The target is an AHSA1-like N-terminal domain from a protein of Capsaspora owczarzaki, annotated as an activator of the Hsp90 ATPase. Its binding site spans several strands and neighboring loops.

Target sequence: MLRHDVQVAKQPRRGTRTEHERDVSAWATARLKAVLAALKHEDERVKIRVASVTTVEGEANIVFPRGKKRAGYEFAAKVKVEVTPAGASSAATGTLEFPYICDDVSNHAYEIKLVFADKAAQALLDDYRSVFLDAVRTQFYDELMLQ

Starting binder, a 94-residue minibinder: MNVKGKILSPKIVSEFLKILFAIAKKLKKAVAKNEEDKYDGLLDATEANIRMTYELKDRTTSKKLQQQAAELIRELARIWLSLNVLISRRDARQ

This is the structural model for those sequences.
């Protein structure tokens, strides 16, 4: 029975990947870029959009320690954002920095730094940190775990 | 809701962070010994120290100490990621 080329375990294996370790850095980099590029928010106080994703650097792999699938990852990213307060005629531009996007067990409390010359725009954007963190958690981390 | 998130003095938080940094150094050295039968205990210890560092970070309003805690979490997370790889490789040989 097991002498046939067709294995008993019909597992959805990828060619060169191993069962215990798979590098998914290219996918994760592209996914994180897409998630960050799509960040936006608009309400009666402000319009916030990403003008560009300037850097995304890092690596990710899938491993199976003690038989359990885990996505190990570590990234740093920077995005250029535009903030338009309600009633303003022009946007304030600055940078949203993610100095550390990594698997840290359970909290996934990614850090964000705001770098704006216009401190009023920076203070306004600070009220919306959770919008951006939640997007990264749900659209990047959750999808990575499906790989 | 409860008092377990109560703010501690910066001096107390700083002392605990020094201890946790020293533990991180010991964990890193222990992983480097390549004693595969110890990896599971080291993983559990590293996870526990990450959680303690997060709790400590929430116990201060000092920006400097919060940043130091975040740096320690990064170091511990790298140890944790390394152990996940090492354990996965060990398990594949069994």
């Amino acid at each position: 029975m097991l002498r046939h080329d067709v294995q008993v375990a019909k597992q959805p294996r990828r060619g060169t990947r191993t069962e215990h370790e798979r590098d998914v850095s290219a996918w994760a980099t592209a996914r994180l870029k897409a998630v960050l590029a799509a960040l936006k928010h608009e309400d009666e106080r402000v319009k916030i959009r990403v003008a560009s994703v300037t850097t995304v650097e890092g690596e990710a792999n899938i491993v199976f320690p003690r038989g359990k699938k885990r996505a190990g990852y570590e990234f740093a990213a920077k995005v250029k954002v535009e903030v338009t307060p309600a009633g303003a005629s022009s946007a304030a531009t600055g940078t949203l920095e993610f100095p550390y996007i990594c698997d840290d067990v359970s909290n996934h409390a990614y850090e964000i730094k705001l770098v704006f010359a216009d401190k009023a725009a920076q203070a306004l954007l600070d009220d919306y940190r959770s919008v951006f963190l939640d997007a990264v958690r749900t659209q990047f981390y959750d999808e990575l775990m499906l790989q | 809701m409860n008092v377990k998130g109560k703010i501690l003095s910066p001096k107390i938080v700083s002392e605990f962070l020094k201890i946790l940094f020293a533990i991180a150094k010991k964990l890193k050295k222990a992983v480097a010994k390549n004693e595969e039968d110890k990896y599971d205990g080291l993983l559990d210890a590293t996870e526990a120290n990450i959680r303690m560092t997060y709790e400590l970070k929430d116990r201060t309003t000092s920006k400097k100490l919060q940043q130091q805690a975040a740096e320690l979490i990064r170091e511990l997370a790298r140890i944790w990621l390394s152990l996940n790889v090492l354990i996965s490789r060990r398990d594949a040989r069994q």

Binder helix 2 contacts target Arg66 and the loop around Asp104, while helix 3 runs from target Tyr100 past Gly72 to Pro65 and His20. Each step alters the best binder so far, called the template. All structures and outcomes here are computed predictions, not experimental measurements.

## Step 1: positions 84 and 88

The changes p.Asn84Asp and p.Ser88Ala affect helix 3. Asn84 packs against target Pro65, while Ser88 rests on Val63 through Pro65 and hydrogen-bonds to the backbone of His20 and Phe64. The predicted consequence is greatly weakened binding, and the template stands.

No reliable bound arrangement emerges. A new charge beside proline or the missing serine hydroxyl could be responsible.

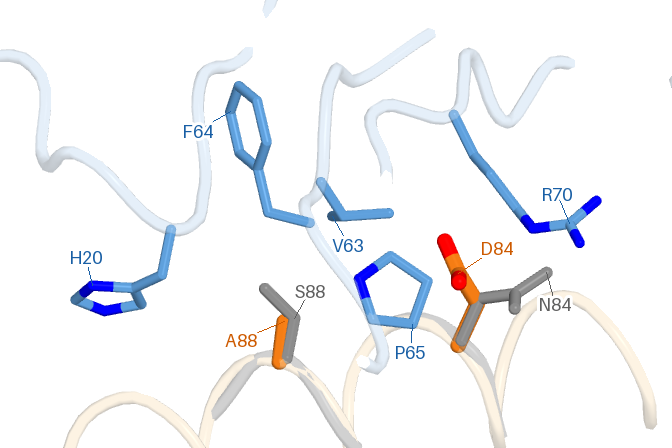
Changes p.Asn84Asp and p.Ser88Ala are overlaid on the template's pose near target His20 and Pro65, with old side chains gray, new ones orange and target residues blue. Throughout, dashed lines are the polar contacts of just the one model drawn; the text counts only contacts that most of the models share.

## Step 2: positions 81 and 82

Next come p.Leu81Arg and p.Ser82Ile. Leu81 lies against target Gly72, and Ser82 has no lasting partner. Predicted binding rises, and this variant becomes the template.

Arg81 keeps the Gly72 contact, forms salt bridges with target Glu74 and Asp103, and hydrogen-bonds to the Asp103 backbone. Ile82 remains uninvolved. Arginine's reach into this acidic patch is the likelier explanation, although the changes are not tested separately.

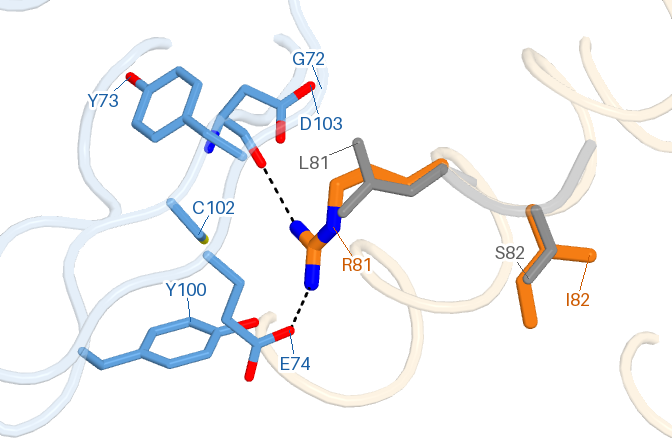
Changes p.Leu81Arg and p.Ser82Ile are shown with target Gly72, Glu74 and Asp103.

## Step 3: positions 81 and 91

This step combines p.Arg81Ile with p.Asp91Gln. Arg81 engages the acidic patch, and Asp91 hydrogen-bonds to the backbone of target Arg66. When the pair is modeled, the complex is destabilized, so neither change is kept.

Gln91 preserves the backbone bond, but Ile81 touches only Gly72. A nonpolar, branched side chain may suit these acidic surroundings poorly, though the lost charge at binder position 91 could also matter.

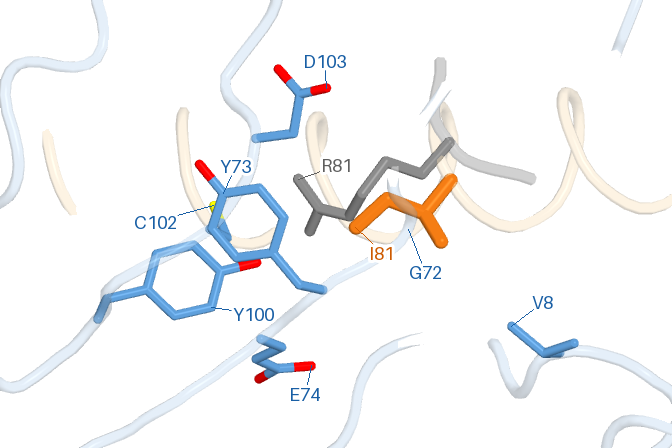
Change p.Arg81Ile is shown with target Gly72, Glu74 and Asp103.

## Step 4: position 73

The change p.Ile73Val shortens a helix 3 residue that only grazes target Asp104. It is expected to leave binding as is, and the template is retained.

Valine makes the same glancing contact, suggesting that the extra carbon contributes little.

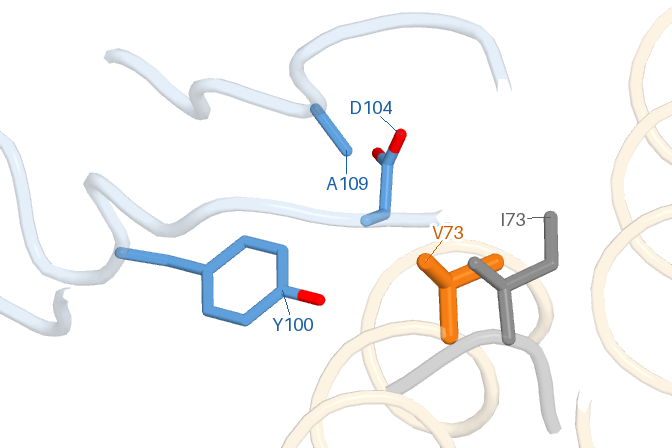
Change p.Ile73Val is shown with target Tyr100, Asp104 and Ala109.

## Step 5: position 54

In helix 2, p.Tyr54Asn removes a ring that lies against target Asp104, Ser106 and His108, with hydrogen bonds to Asp104 and the His108 backbone. The variant behaves in the model much like the template and is not adopted.

Asn54 hydrogen-bonds to target Asn107 instead, and binder Glu47 gains a salt bridge with target Arg70. These may offset the lost packing.

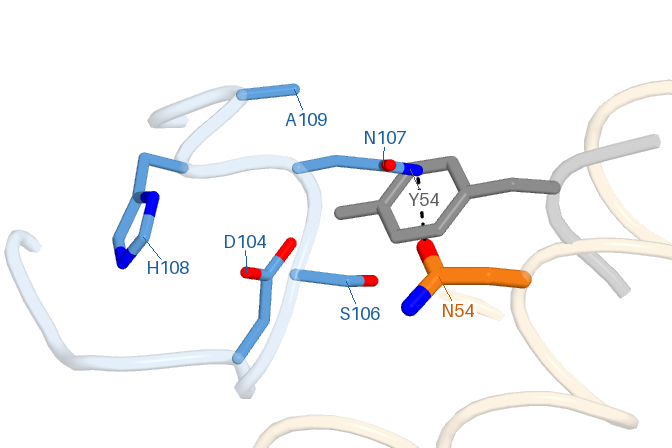
Change p.Tyr54Asn is shown with target Asp104, Ser106, Asn107 and His108.

## Step 6: positions 40 and 81

Here p.Asp40Leu accompanies p.Arg81Glu. Asp40, in helix 2, forms a salt bridge with target Arg66, while Arg81 pairs with target Glu74 and Asp103. The variant is dropped, as it is predicted to bind far worse.

The model finds no dependable placement. Glutamate would probably repel the acidic patch, and leucine cannot pair with Arg66, but their shares of the loss are unknown.

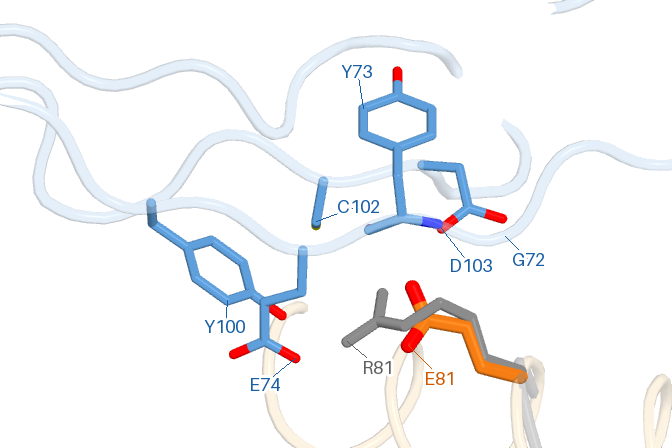
Change p.Arg81Glu is overlaid on the template's pose near target Glu74 and Asp103.

## Step 7: positions 54 and 81

The changes p.Tyr54Trp and p.Arg81His replace the tyrosine on the target's Asp104 loop and the arginine at its acidic patch. The computed consequence is preserved binding, and the template stays.

Trp54 hydrogen-bonds to target Asp104 and packs against Asn107. His81 touches only Gly72, as isoleucine does, so its contacts do not explain the different outcome. Its polarity may be better tolerated, or tryptophan may compensate.

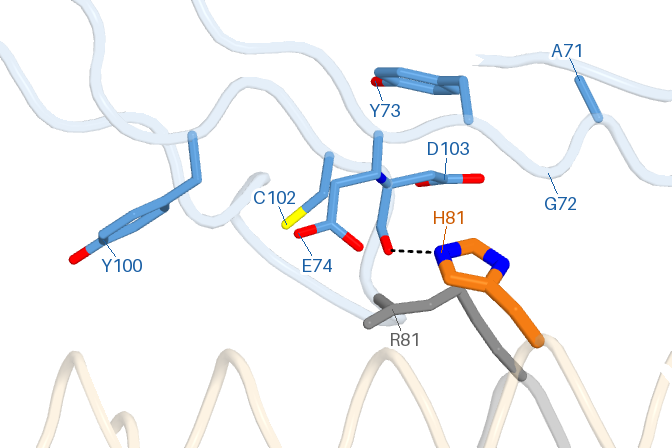
Change p.Arg81His is shown with target Gly72, Glu74 and Asp103.

## Step 8: position 89

Near the end of helix 3, p.Arg89Ser removes a salt bridge with target Glu21. Predicted binding stays level, and the change is set aside.

Ser89 rests against target His20, while binder Val85 now touches Glu21. The salt bridge seems dispensable, perhaps because water competes for charges at an interface's edge.

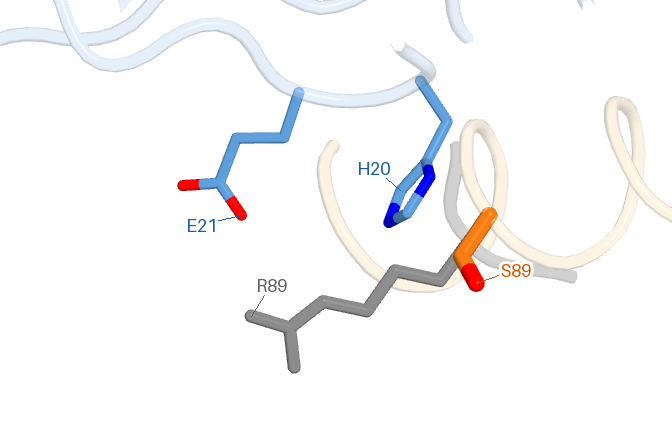
Change p.Arg89Ser is shown with target His20 and Glu21.

## Step 9: position 74

The change p.Arg74Lys affects a helix 3 residue that packs against target Tyr100 and makes a backbone hydrogen bond to it. The modeled complex is essentially unaffected, so arginine stays.

Lysine keeps both interactions, plausibly because it is also long and positively charged.

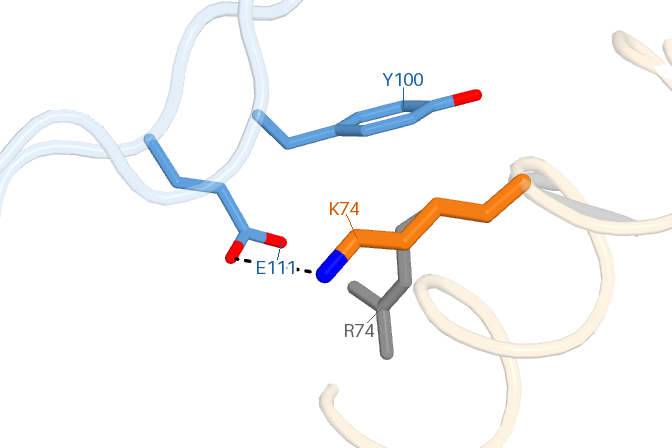
Change p.Arg74Lys is shown with target Tyr100 and Glu111.

## Step 10: position 78

With p.Arg78Gln, helix 3 gives up a salt bridge to target Glu74. Binding is expected to remain about the same, and the template is unchanged.

Gln78 hydrogen-bonds to the same glutamate, so a neutral donor appears sufficient.

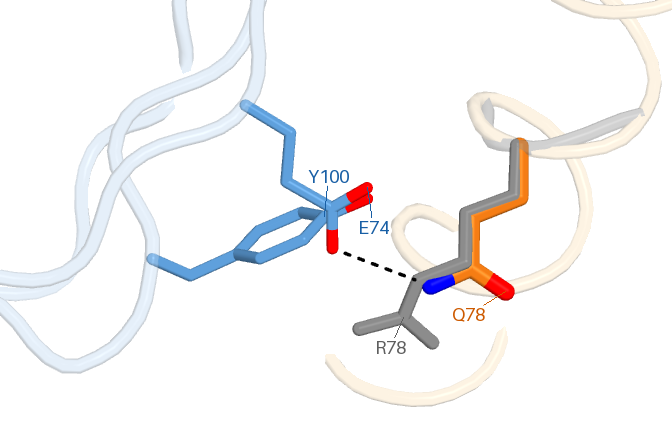
Change p.Arg78Gln is shown near target Glu74 and Tyr100, with the template overlaid on the variant's pose.

## Step 11: position 80

The change p.Trp80Phe shrinks a helix 3 ring that contacts target Arg70, Asp103, Asp104 and Val105. The variant behaves as an improved binder in the model and becomes the template.

Phe80 keeps Arg70 and Val105 but no longer touches the aspartates. Binder Arg81 gains a salt bridge with target Glu59 and loses its bond to the Asp103 backbone, while binder Tyr54 settles against Asn107. The smaller ring may avoid crowding the acidic loop, letting its neighbors fit better.

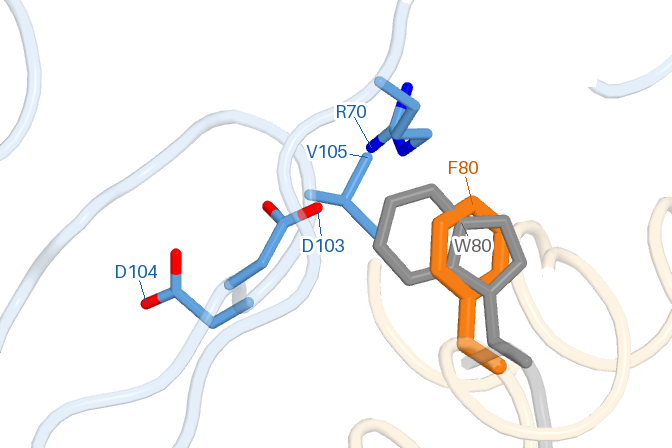
Change p.Trp80Phe is shown with target Arg70, Asp103, Asp104 and Val105.

## Step 12: positions 44 and 74

This step pairs p.Asp44Gly with p.Arg74Glu. Asp44 forms a salt bridge with target Arg66, and binder Arg74 now pairs with target Glu111 while packing against Tyr100. The variant is discarded, with predicted binding far worse.

No trustworthy complex is obtained. Glycine removes a charge pair and may loosen helix 2, while glutamate could repel Glu111. Either might account for the loss.

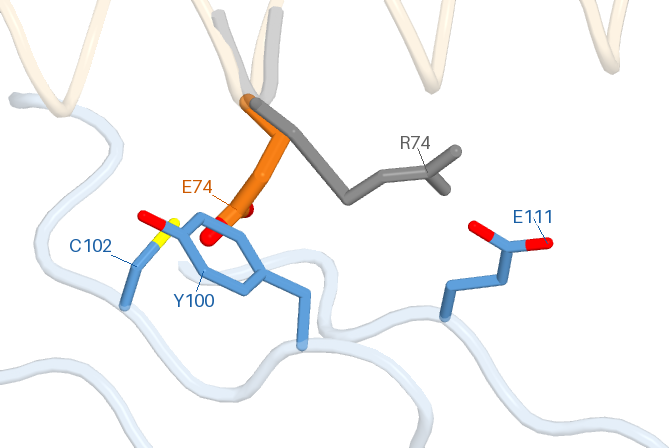
Change p.Arg74Glu is overlaid on the template's pose near target Tyr100 and Glu111.

## Step 13: positions 54 and 88

Now p.Tyr54His joins p.Ser88Ala. Tyr54 hydrogen-bonds to target Asp104 and also touches Asn107 and Ala109. Ser88 bonds to the backbone of target His20 and Phe64 and packs against Val63 and Pro65. The predicted consequence is preserved binding, and neither change is adopted.

His54 bonds to the Asp104 backbone and touches Ser106, while Ala88 retains only Val63. The hydroxyl thus seems expendable, which points toward binder Asp84 as the problem in step 1, although the templates differ.

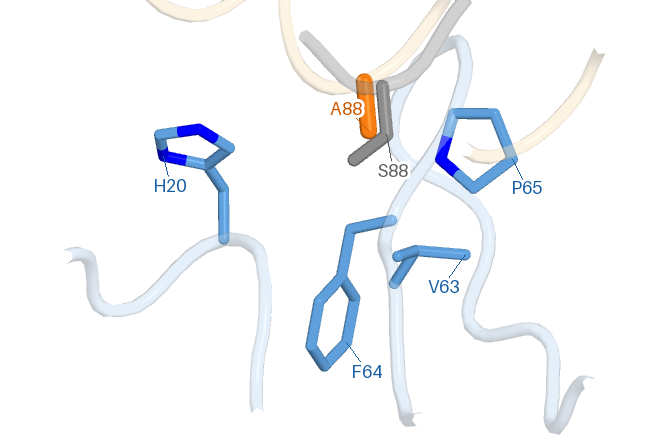
Change p.Ser88Ala is shown with target His20, Val63, Phe64 and Pro65.

## Step 14: position 81

The change p.Arg81Tyr replaces a side chain that now lies along target Gly72 and Tyr73 and forms salt bridges with Glu59 and Glu74. Computed binding is flat relative to the template, which is retained.

Tyr81 still covers Gly72 and hydrogen-bonds to target Glu59 and Asn61. Binder Arg78 takes up a salt bridge with Glu59, suggesting that a polar ring can serve when a neighbor supplies the charge.

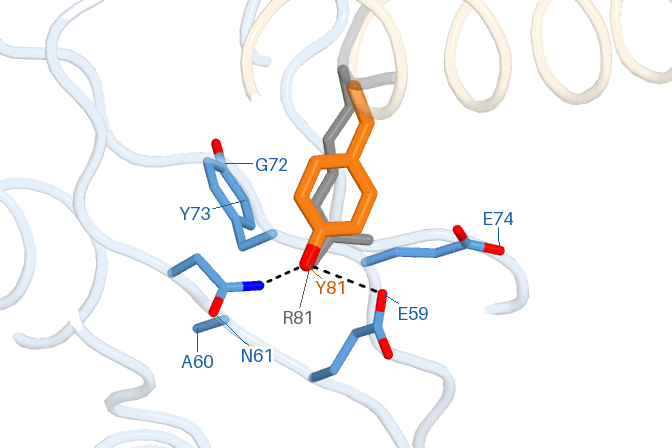
Change p.Arg81Tyr is shown with target Glu59, Asn61, Gly72 and Glu74.

## Step 15: positions 51 and 80

The changes are p.Arg51Tyr and p.Phe80Trp. Arg51, in helix 2, hydrogen-bonds to target Ser106, and Phe80 rests on target Arg70 and Val105. When they are modeled together, the complex is destabilized, and the template stands.

Tyr51 packs against Val105 without the Ser106 bond. Trp80 again touches Asp103 and Asp104, and the contacts gained in step 11 disappear. This reversal suggests that tryptophan contributes to the loss, though tyrosine may too.

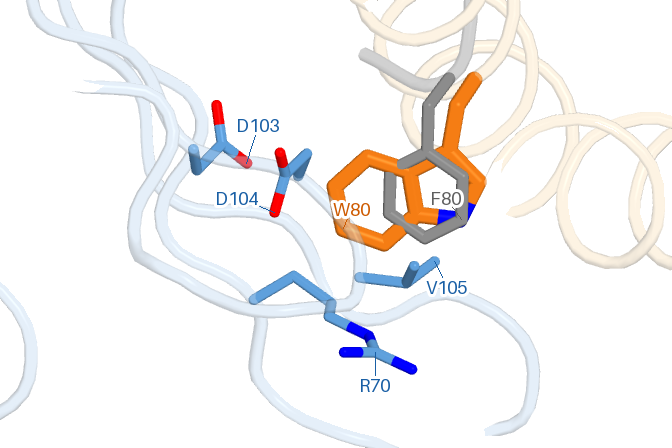
Change p.Phe80Trp is shown with target Arg70, Asp103, Asp104 and Val105.

## What the predictions favor

The best design carries p.Trp80Phe, p.Leu81Arg and p.Ser82Ile. It is predicted to bind far better than the starting binder, with a confidently modeled interface.

Final sequence: MNVKGKILSPKIVSEFLKILFAIAKKLKKAVAKNEEDKYDGLLDATEANIRMTYELKDRTTSKKLQQQAAELIRELARIFRILNVLISRRDARQ

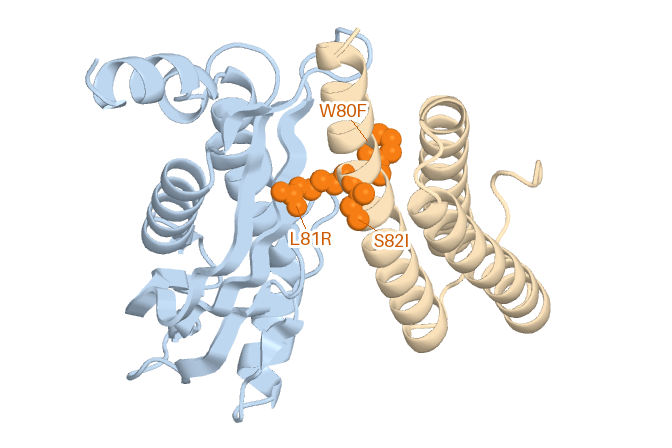
The final complex shows the target in pale blue, the binder in pale orange and the side chains that differ from the start as orange spheres.

The predictions favor phenylalanine over tryptophan at binder position 80, against target Arg70 and Val105. At position 81 they favor a polar side chain that covers target Gly72 and reaches nearby carboxylates. Arginine serves, tyrosine matches it, and histidine is tolerated alongside another change.

Binder position 74 accepts arginine or lysine against target Tyr100, and position 78 accepts a charged or neutral donor to target Glu74. Binder positions 54, 73, 88 and 89 appear forgiving.

On the evidence of paired changes only, the predictions favor keeping binder Asp40 and Asp44 opposite target Arg66 and a neutral Asn84 against target Pro65. With the same caveat, they argue against isoleucine at binder position 81 and against acidic side chains at positions 74, 81 and 84.